Changing a nanobody one residue at a time

The target is a dinitrogenase iron-molybdenum cofactor biosynthesis domain-containing protein from unclassified Candidatus Aminicenantes.

Target sequence: MRICFPTETAEGLRATLYGHFGSAPFFTLADTDTDLVEVRDNRGRVHAHGACHPVGALDGLGVQAVVCGGMGLRALERLEEAGIEVYRSAATTVEEALREIQDKKAERLTAEGACAQHKACR

Starting nanobody, numbered sequentially along the chain: QVQLVESGGGLVQPRGSLRLSCAASGFTSSDAGMSWYRQAPGKEREMVSTIFESYTMRNYSDSVKGRFTISRDNAKNTVYLHMNSLKPEDTAVYYCNAVLLRDWPWGQGTQVTVSS

Folding the sequences together gives this model.
Amino acid sequence: MRICFPTETAEGLRATLYGHFGSAPFFTLADTDTDLVEVRDNRGRVHAHGACHPVGALDGLGVQAVVCGGMGLRALERLEEAGIEVYRSAATTVEEALREIQDKKAERLTAEGACAQHKACR
Amino acid sequence: QVQLVESGGGLVQPRGSLRLSCAASGFTSSDAGMSWYRQAPGKEREMVSTIFESYTMRNYSDSVKGRFTISRDNAKNTVYLHMNSLKPEDTAVYYCNAVLLRDWPWGQGTQVTVSS
């Protein structure tokens, strides 16, 4: 399973989770089938029209799940339409959040949770 | 089988240059971050540099910053460490590894010796 984590840095598993999916400077990608970790730079995609298009940043990456602290409702809807599962985590690092997923302790992000974060991305 | 093979080491004079190669097989190296480490005699292995797919110039240690450059050739499934302005303190066995969820065994590495 290929899992995307919005992160503040490009430090791989030790990277700090970024609090909001749409404006994350990096996406850290962990593949639990191959054990491989990769990082994608998102800093150039957050500025058009005063709006964010964070789902497009995942195009072609084969992502099956996103784990984040928060996300706007529109982004949640787009990810779910693309068949991508979205989980909420309060973990500090990618490694901790990944363990929550593997231990089946992570909660699906609901529309109620997404509305609380809506202000950062239209 | 996943395999990483280091090569390109050798004996060089101070201020010389070398290019190390890390050839990957059994996986696509652009699907992972790739790192170079080194271990000098009597010292712990230390990270030298790491490269990710969309971020080509990353995480150089202070001791090599400005002298070493990491790069990759995805068509050859190979990562390089370009070493310039070499010093006797760069003498070490150099290893490459992928950024992984689990610990994988180190390869044999490639010896770099900078004469004093």

All the structures and binding effects here come from computation, not from measurement.

The starting nanobody is our first template. Its Y55, in CDR2, only grazes target A10, D41 and R43. Which binds more strongly, the template or a variant with Y to S at position 55?

Result: The template is predicted to bind more strongly. The variant has no reliable pose, a cost that the tyrosine's faint contacts don't explain.

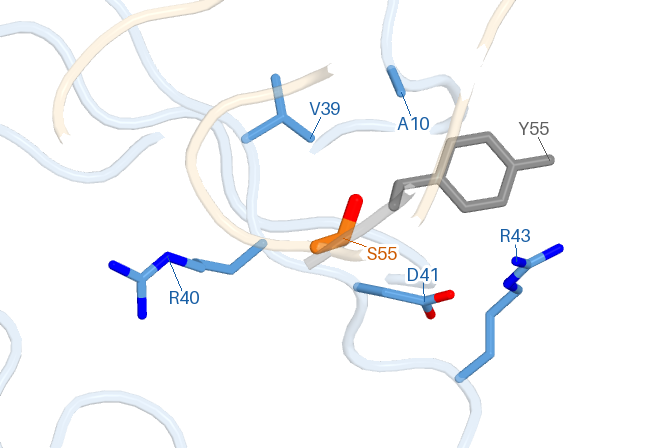
Y to S at position 55 near target A10, D41 and R43, with the old side chain gray, the new one orange and target residues blue. Only one of the repeated predictions is pictured each time, with dashes for its possible hydrogen bonds; only those that persist from model to model count as bonds in the text.

Binder E53 lies against target E38 and R40, and its backbone hydrogen-bonds to E38, leaving two negative charges close together. Should E to Q at position 53 be avoided?

Result: Yes, predicted binding drops, and the pose becomes uncertain. Glutamine removes the repulsion, but the charge may be useful beside the positive R40.

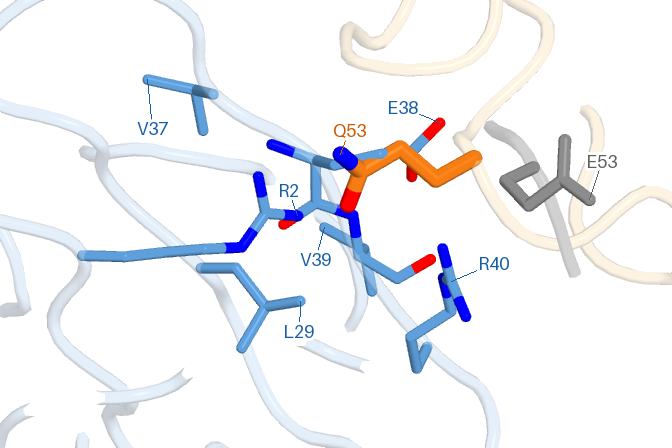
E to Q at position 53, with target E38 and R40.

Say we put R to K at position 58, a CDR2 site with no lasting target contact. Gain, loss or no real change?

Result: No real change is predicted, so the template stays. Lysine makes no steady contact either, which probably explains why swapping these positive residues matters little.

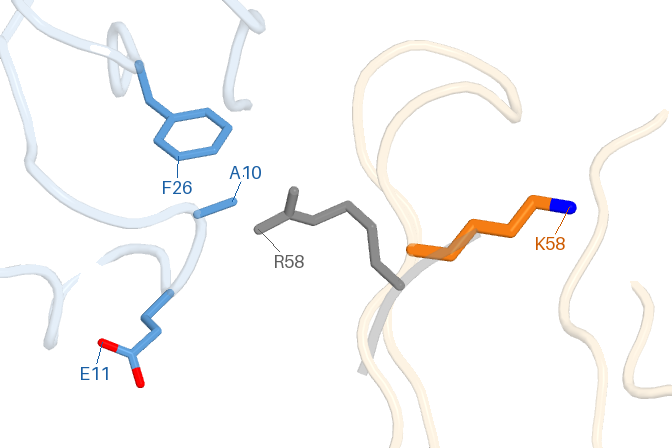
R to K at position 58, with target A10, E11 and F26.

In CDR1, binder A32 rests against target L36. Which direction does binding move with A to K at position 32?

Result: Downward, in the prediction. No convincing pose emerges, perhaps because a long, charged side chain fits poorly where a methyl group meets a leucine.

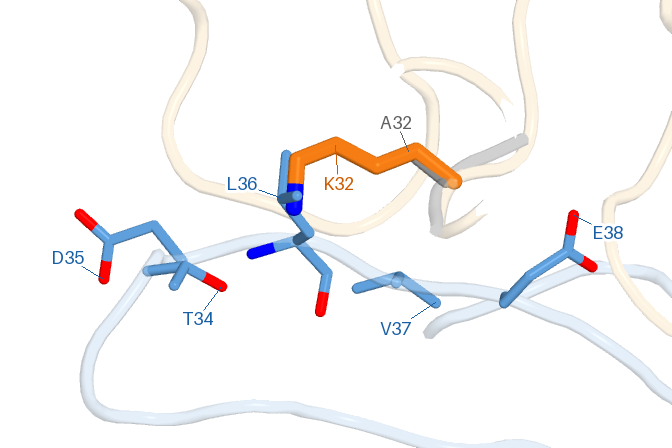
A to K at position 32, with target D35, L36 and V37.

Next door, binder G33 shares a backbone-to-backbone hydrogen bond with target V37. How does G to A at position 33 rank against the template?

Result: The template has the stronger computed binding. The variant cannot be placed with confidence. An added methyl may crowd the two backbones or disfavor a shape that glycine adopts easily.

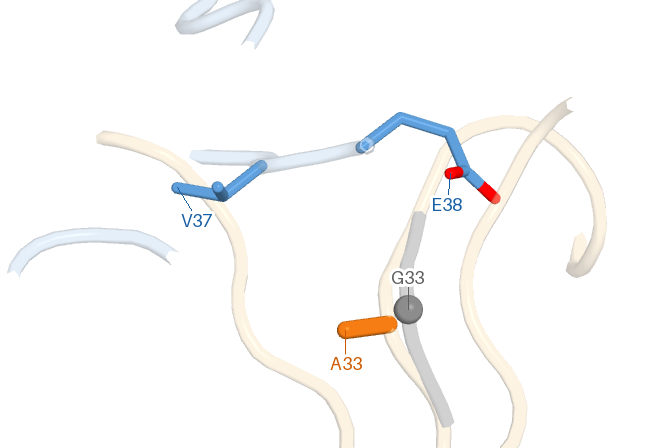
G to A at position 33, with target V37 and E38.

In CDR3, binder L101 nestles among target L13, T32, D35, V37 and L98, and pairs its backbone with that of D35. Is L to K at position 101 a change to avoid?

Result: Yes, modelled binding falls, with no clear pose. The likely problem is burying a charge in a largely hydrophobic pocket.

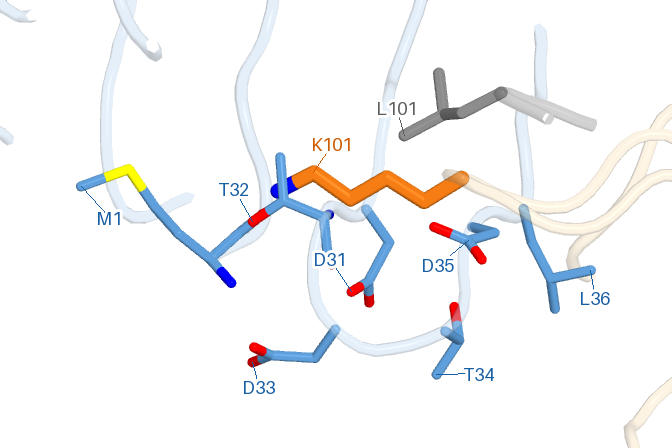
L to K at position 101, with target T32, D35 and L36.

Back at binder E53, beside target E38 and R40, suppose we remove the side chain with E to G at position 53. Does binding gain, lose or hold?

Result: A predicted loss, and the pose is unresolved. Both glutamine and glycine fare worse, suggesting that glutamate contributes more than its repulsion from E38 costs.

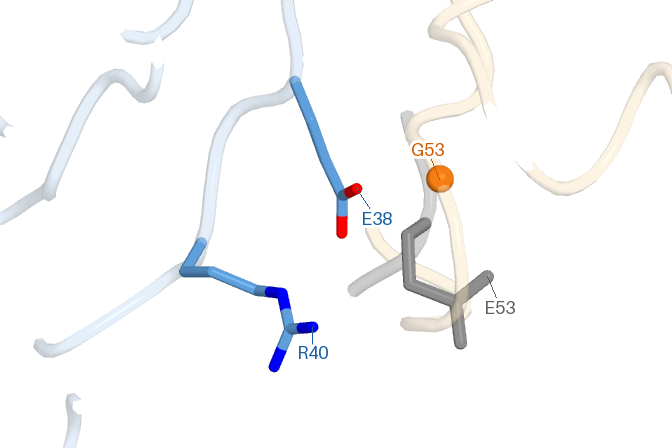
E to G at position 53, with target E38 and R40.

Binder R102 leans on target D35 and forms a salt bridge with it. Where does binding go with R to N at position 102?

Result: Predicted binding goes down, and no dependable pose remains. Asparagine is polar but short and neutral, so the missing salt bridge is a plausible cause.

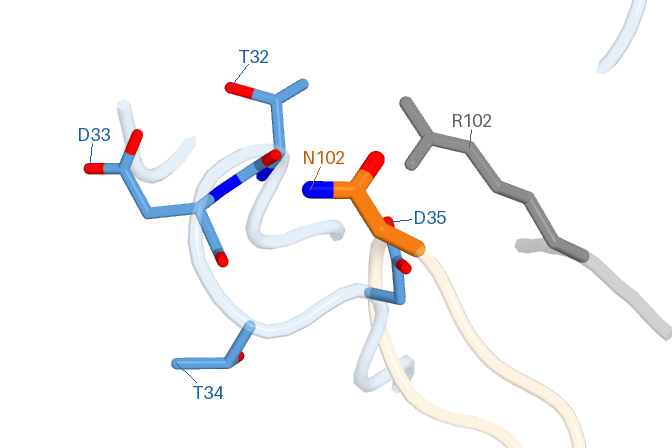
R to N at position 102, with target T32 through D35.

Methionine is closer in length to the arginine that meets target D35. Which is stronger, the template or R to M at position 102?

Result: The template is expected to be stronger, and this variant also lacks a firm pose. Together, the two replacements suggest that the positive charge matters here.

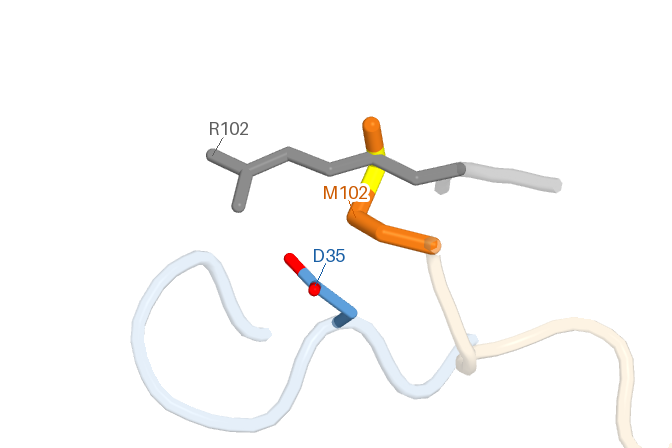
R to M at position 102, with target D35.

Binder S54 hydrogen-bonds to the backbone of target V39 and D41 and touches R40. Should we steer clear of S to T at position 54?

Result: No, predicted binding rises greatly, and this variant becomes the template. The pose shifts, and T54 sits against target E38, hydrogen-bonding to it through both backbone and side chain. Binder Y37 and M47 now reach target E11, and binder T50 bonds to the backbone of target A10.

Meanwhile, binder A32 leaves target L36, and binder G33 and E53 lose their backbone hydrogen bonds. Threonine keeps the hydroxyl and adds a methyl, which may favor a different loop shape, but no single contact can take the credit.

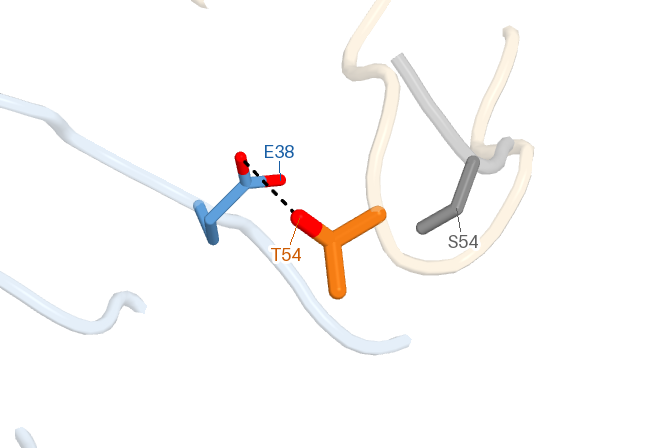
S to T at position 54, with target E38.

Binder D31 only brushes target L36 and E38. Say we reverse its charge with D to R at position 31. Gain, loss or neither?

Result: A large predicted loss, with no trustworthy pose. The sparse contacts don't account for it, and a nearby acidic residue is evidently no guarantee that arginine will help.

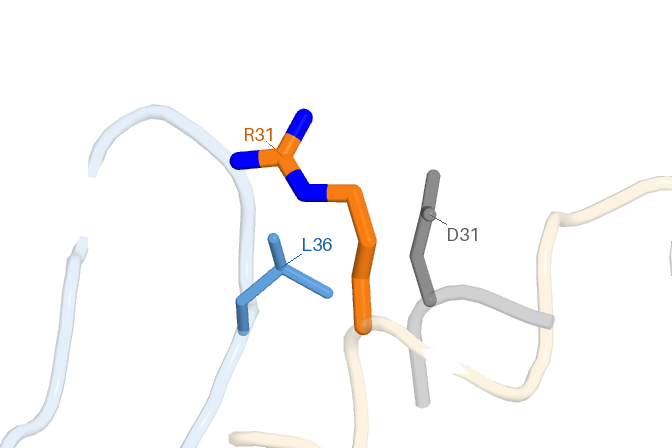
D to R at position 31, with target L36.

In this template, binder L101 touches target L13, A30, T32, D35, V37 and L98 and keeps its backbone bond to D35. Which way does binding move with L to I at position 101?

Result: Sharply downward in the prediction, leaving no settled pose. Isoleucine branches closer to the backbone, which may be awkward with the loop as it sits in this template.

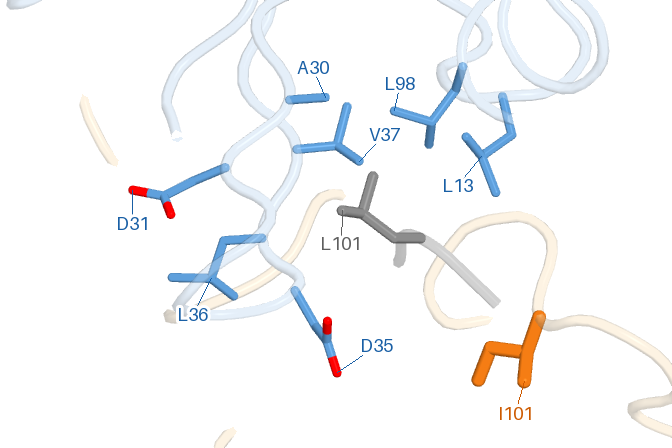
L to I at position 101, with target L13, A30, V37 and L98.

Binder F52 lays its ring across target V37, E38 and V39. How does F to L at position 52 compare with the template?

Result: The template is predicted to be far stronger. The variant finds no reliable placement, perhaps because leucine cannot cover this stretch of strand as a broad, flat ring does.

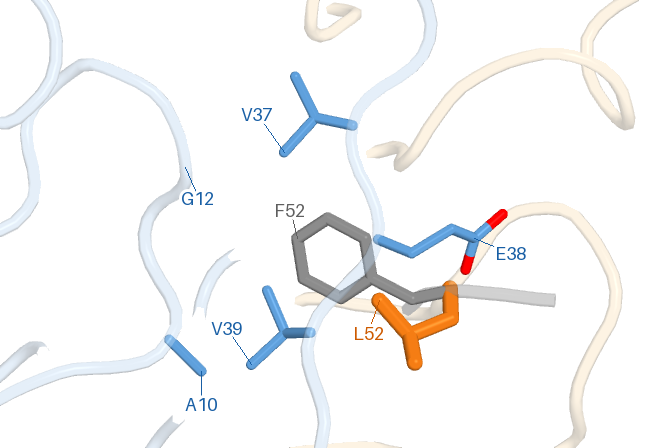
F to L at position 52, with target V37, E38 and V39.

Binder M57 contacts the ring of target F26. Should M to Y at position 57 be avoided?

Result: Yes, computed binding drops steeply. Y57 touches target A10 and F26, and the pose shifts. Binder F27 and A32 meet target L36 and binder G33 regains its bond to target V37, while binder Y37, M47 and T50 lose their hold on target E11 and A10. That trade doesn't by itself explain the drop, though a rigid ring may fit less well than flexible methionine.

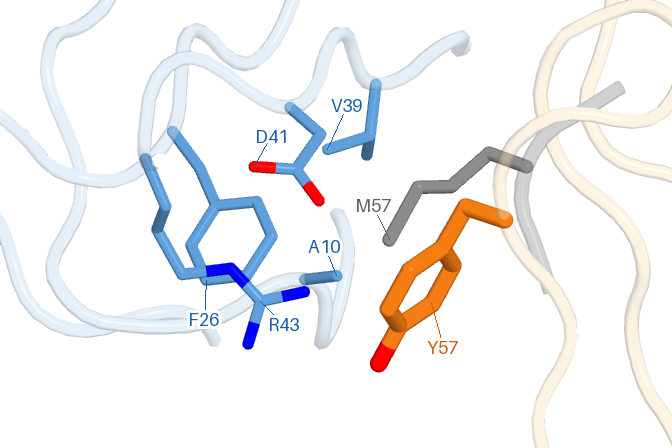
M to Y at position 57, with target A10 and F26.

Binder L100 sits against target L36. Suppose we introduce L to T at position 100. Is that a gain, a loss or no real change?

Result: A predicted gain, and this variant is the new template, carrying T54 and T100. T100 touches target D35, and the pose shifts. Binder F27 and A32 meet target L36, binder G33 bonds to target V37, and the contacts of binder Y37, M47 and T50 go.

The same trade accompanies the loss with Y57, so it cannot be the whole reason. A small, polar, branched residue may suit the acidic D35 and favor an extended backbone.

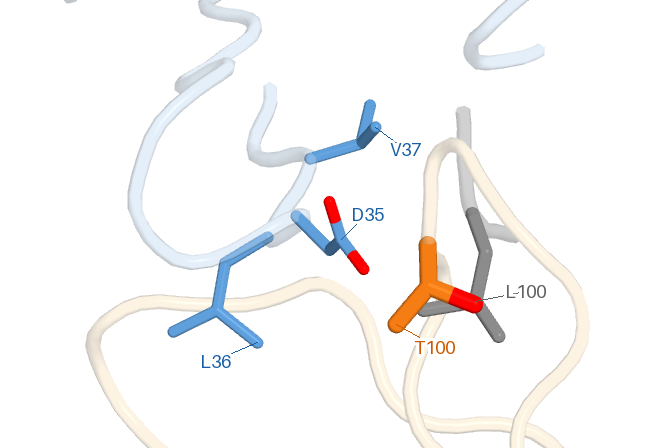
L to T at position 100, with target D35, L36 and V37.

Binder L101 still contacts target L13, A30, T32, D35, V37 and L98. In which direction does L to I at position 101 move binding on this template?

Result: Upward, by prediction, and I101 joins the template. It keeps the backbone bond to D35 and touches A30, T32, D35 and L98, but no longer L13 or V37, so extra contact is not the explanation. The same change is strongly unfavorable beside L100, suggesting that T100 seats the loop in a way that accommodates isoleucine.

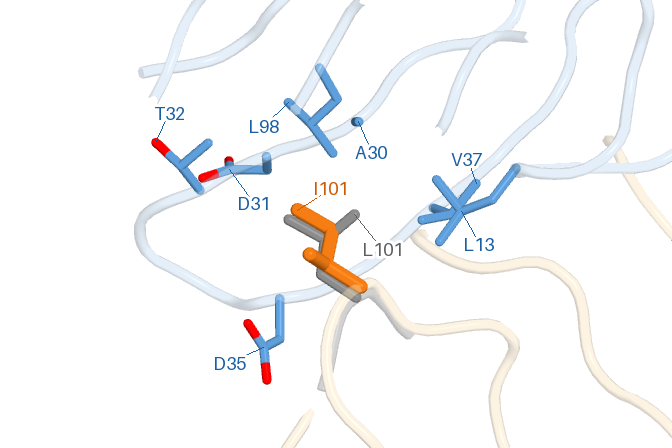
L to I at position 101, with target A30, T32, D35 and L98.

Binder F52 now rests on target A10, E38 and V39. Which binds more strongly, this template or its variant with F to L at position 52?

Result: The template, by a wide predicted margin. Leucine again yields no clear pose, which points to a need for the ring in both settings.

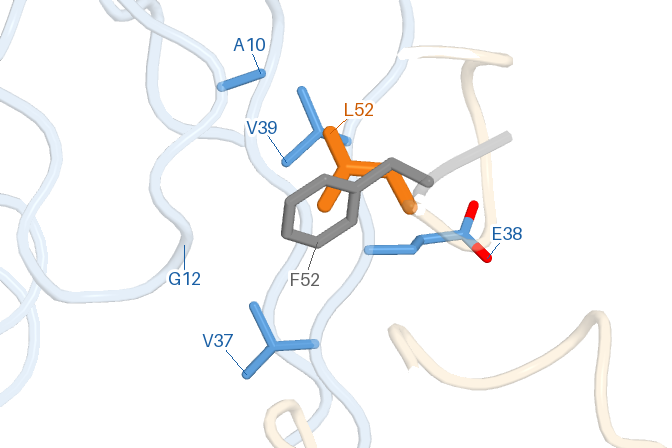
F to L at position 52, with target A10, E38 and V39.

Binder I101 occupies the pocket lined by target A30, T32, D35 and L98. Is I to S at position 101 best avoided?

Result: Yes, modelled binding falls a long way, and the pose is uncertain. Small, polar serine probably leaves the hydrophobic pocket unfilled.

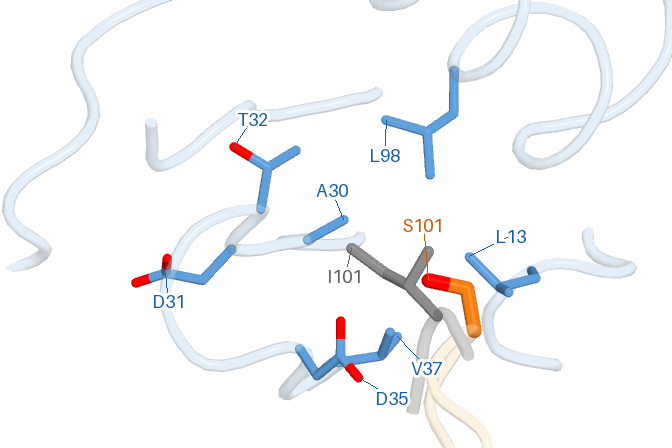
I to S at position 101, with target A30, T32, D35 and L98.

Binder A32 touches target L36 in this template. Say we make the change A to Y at position 32. Gain, loss or little difference?

Result: A large predicted loss. Y32 still touches L36, but binder F27 loses that contact, binder G33 loses its bond to target V37, and binder F52 leaves target A10. New contacts from binder F52, T54 and Y55 to target V37, E38 and L29, respectively, don't make up for it. The bulky ring may wedge CDR1 away from the strand.

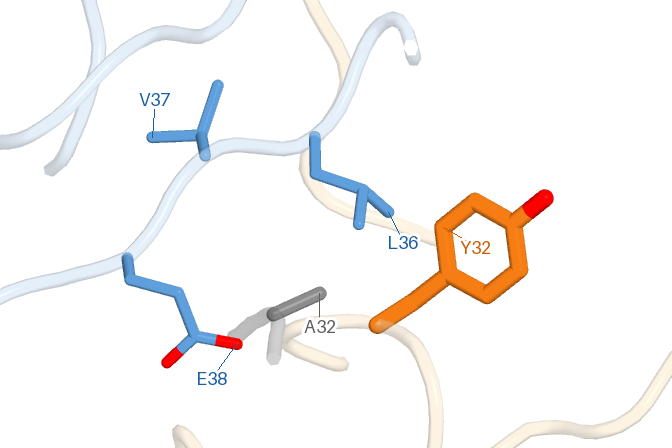
A to Y at position 32, with target L36, V37 and E38.

The best design combines S to T at position 54, L to T at position 100 and L to I at position 101. It is predicted to bind far better than the starting nanobody, and its interface is modelled with confidence.

Final sequence: QVQLVESGGGLVQPRGSLRLSCAASGFTSSDAGMSWYRQAPGKEREMVSTIFETYTMRNYSDSVKGRFTISRDNAKNTVYLHMNSLKPEDTAVYYCNAVTIRDWPWGQGTQVTVSS

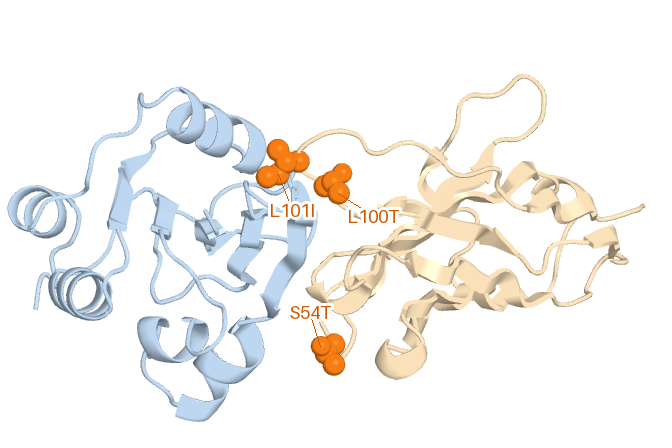
The whole final complex, with the target pale blue, the binder pale orange and the side chains that differ from the start as orange spheres.

The predictions favor a binder that follows the target from D35 to D41 and pairs with its backbone: binder G33 and V99 with target V37, and binder I101 with target D35. Position 101 needs a hydrophobic side chain, with isoleucine preferred over leucine only once T100 is present. Position 102 does best with arginine, which forms a salt bridge to target D35, while binder W104 adds a hydrogen bond to the same residue.

In CDR2, the predictions favor phenylalanine at 52 across the strand, glutamate at 53 beside target R40, and flexible methionine at 57 against target F26 and its neighbors. Threonine at 54 brings the largest predicted gain yet has no steady contact in the final complex, so its role may be indirect.

The changes they disfavor are added bulk at binder positions 32 and 33, loss of charge at 53 or 102, leucine at 52, tyrosine at 57, and lysine or serine at 101. Arginine at 31 and serine at 55 also fare worse, so a light contact is not necessarily free to change.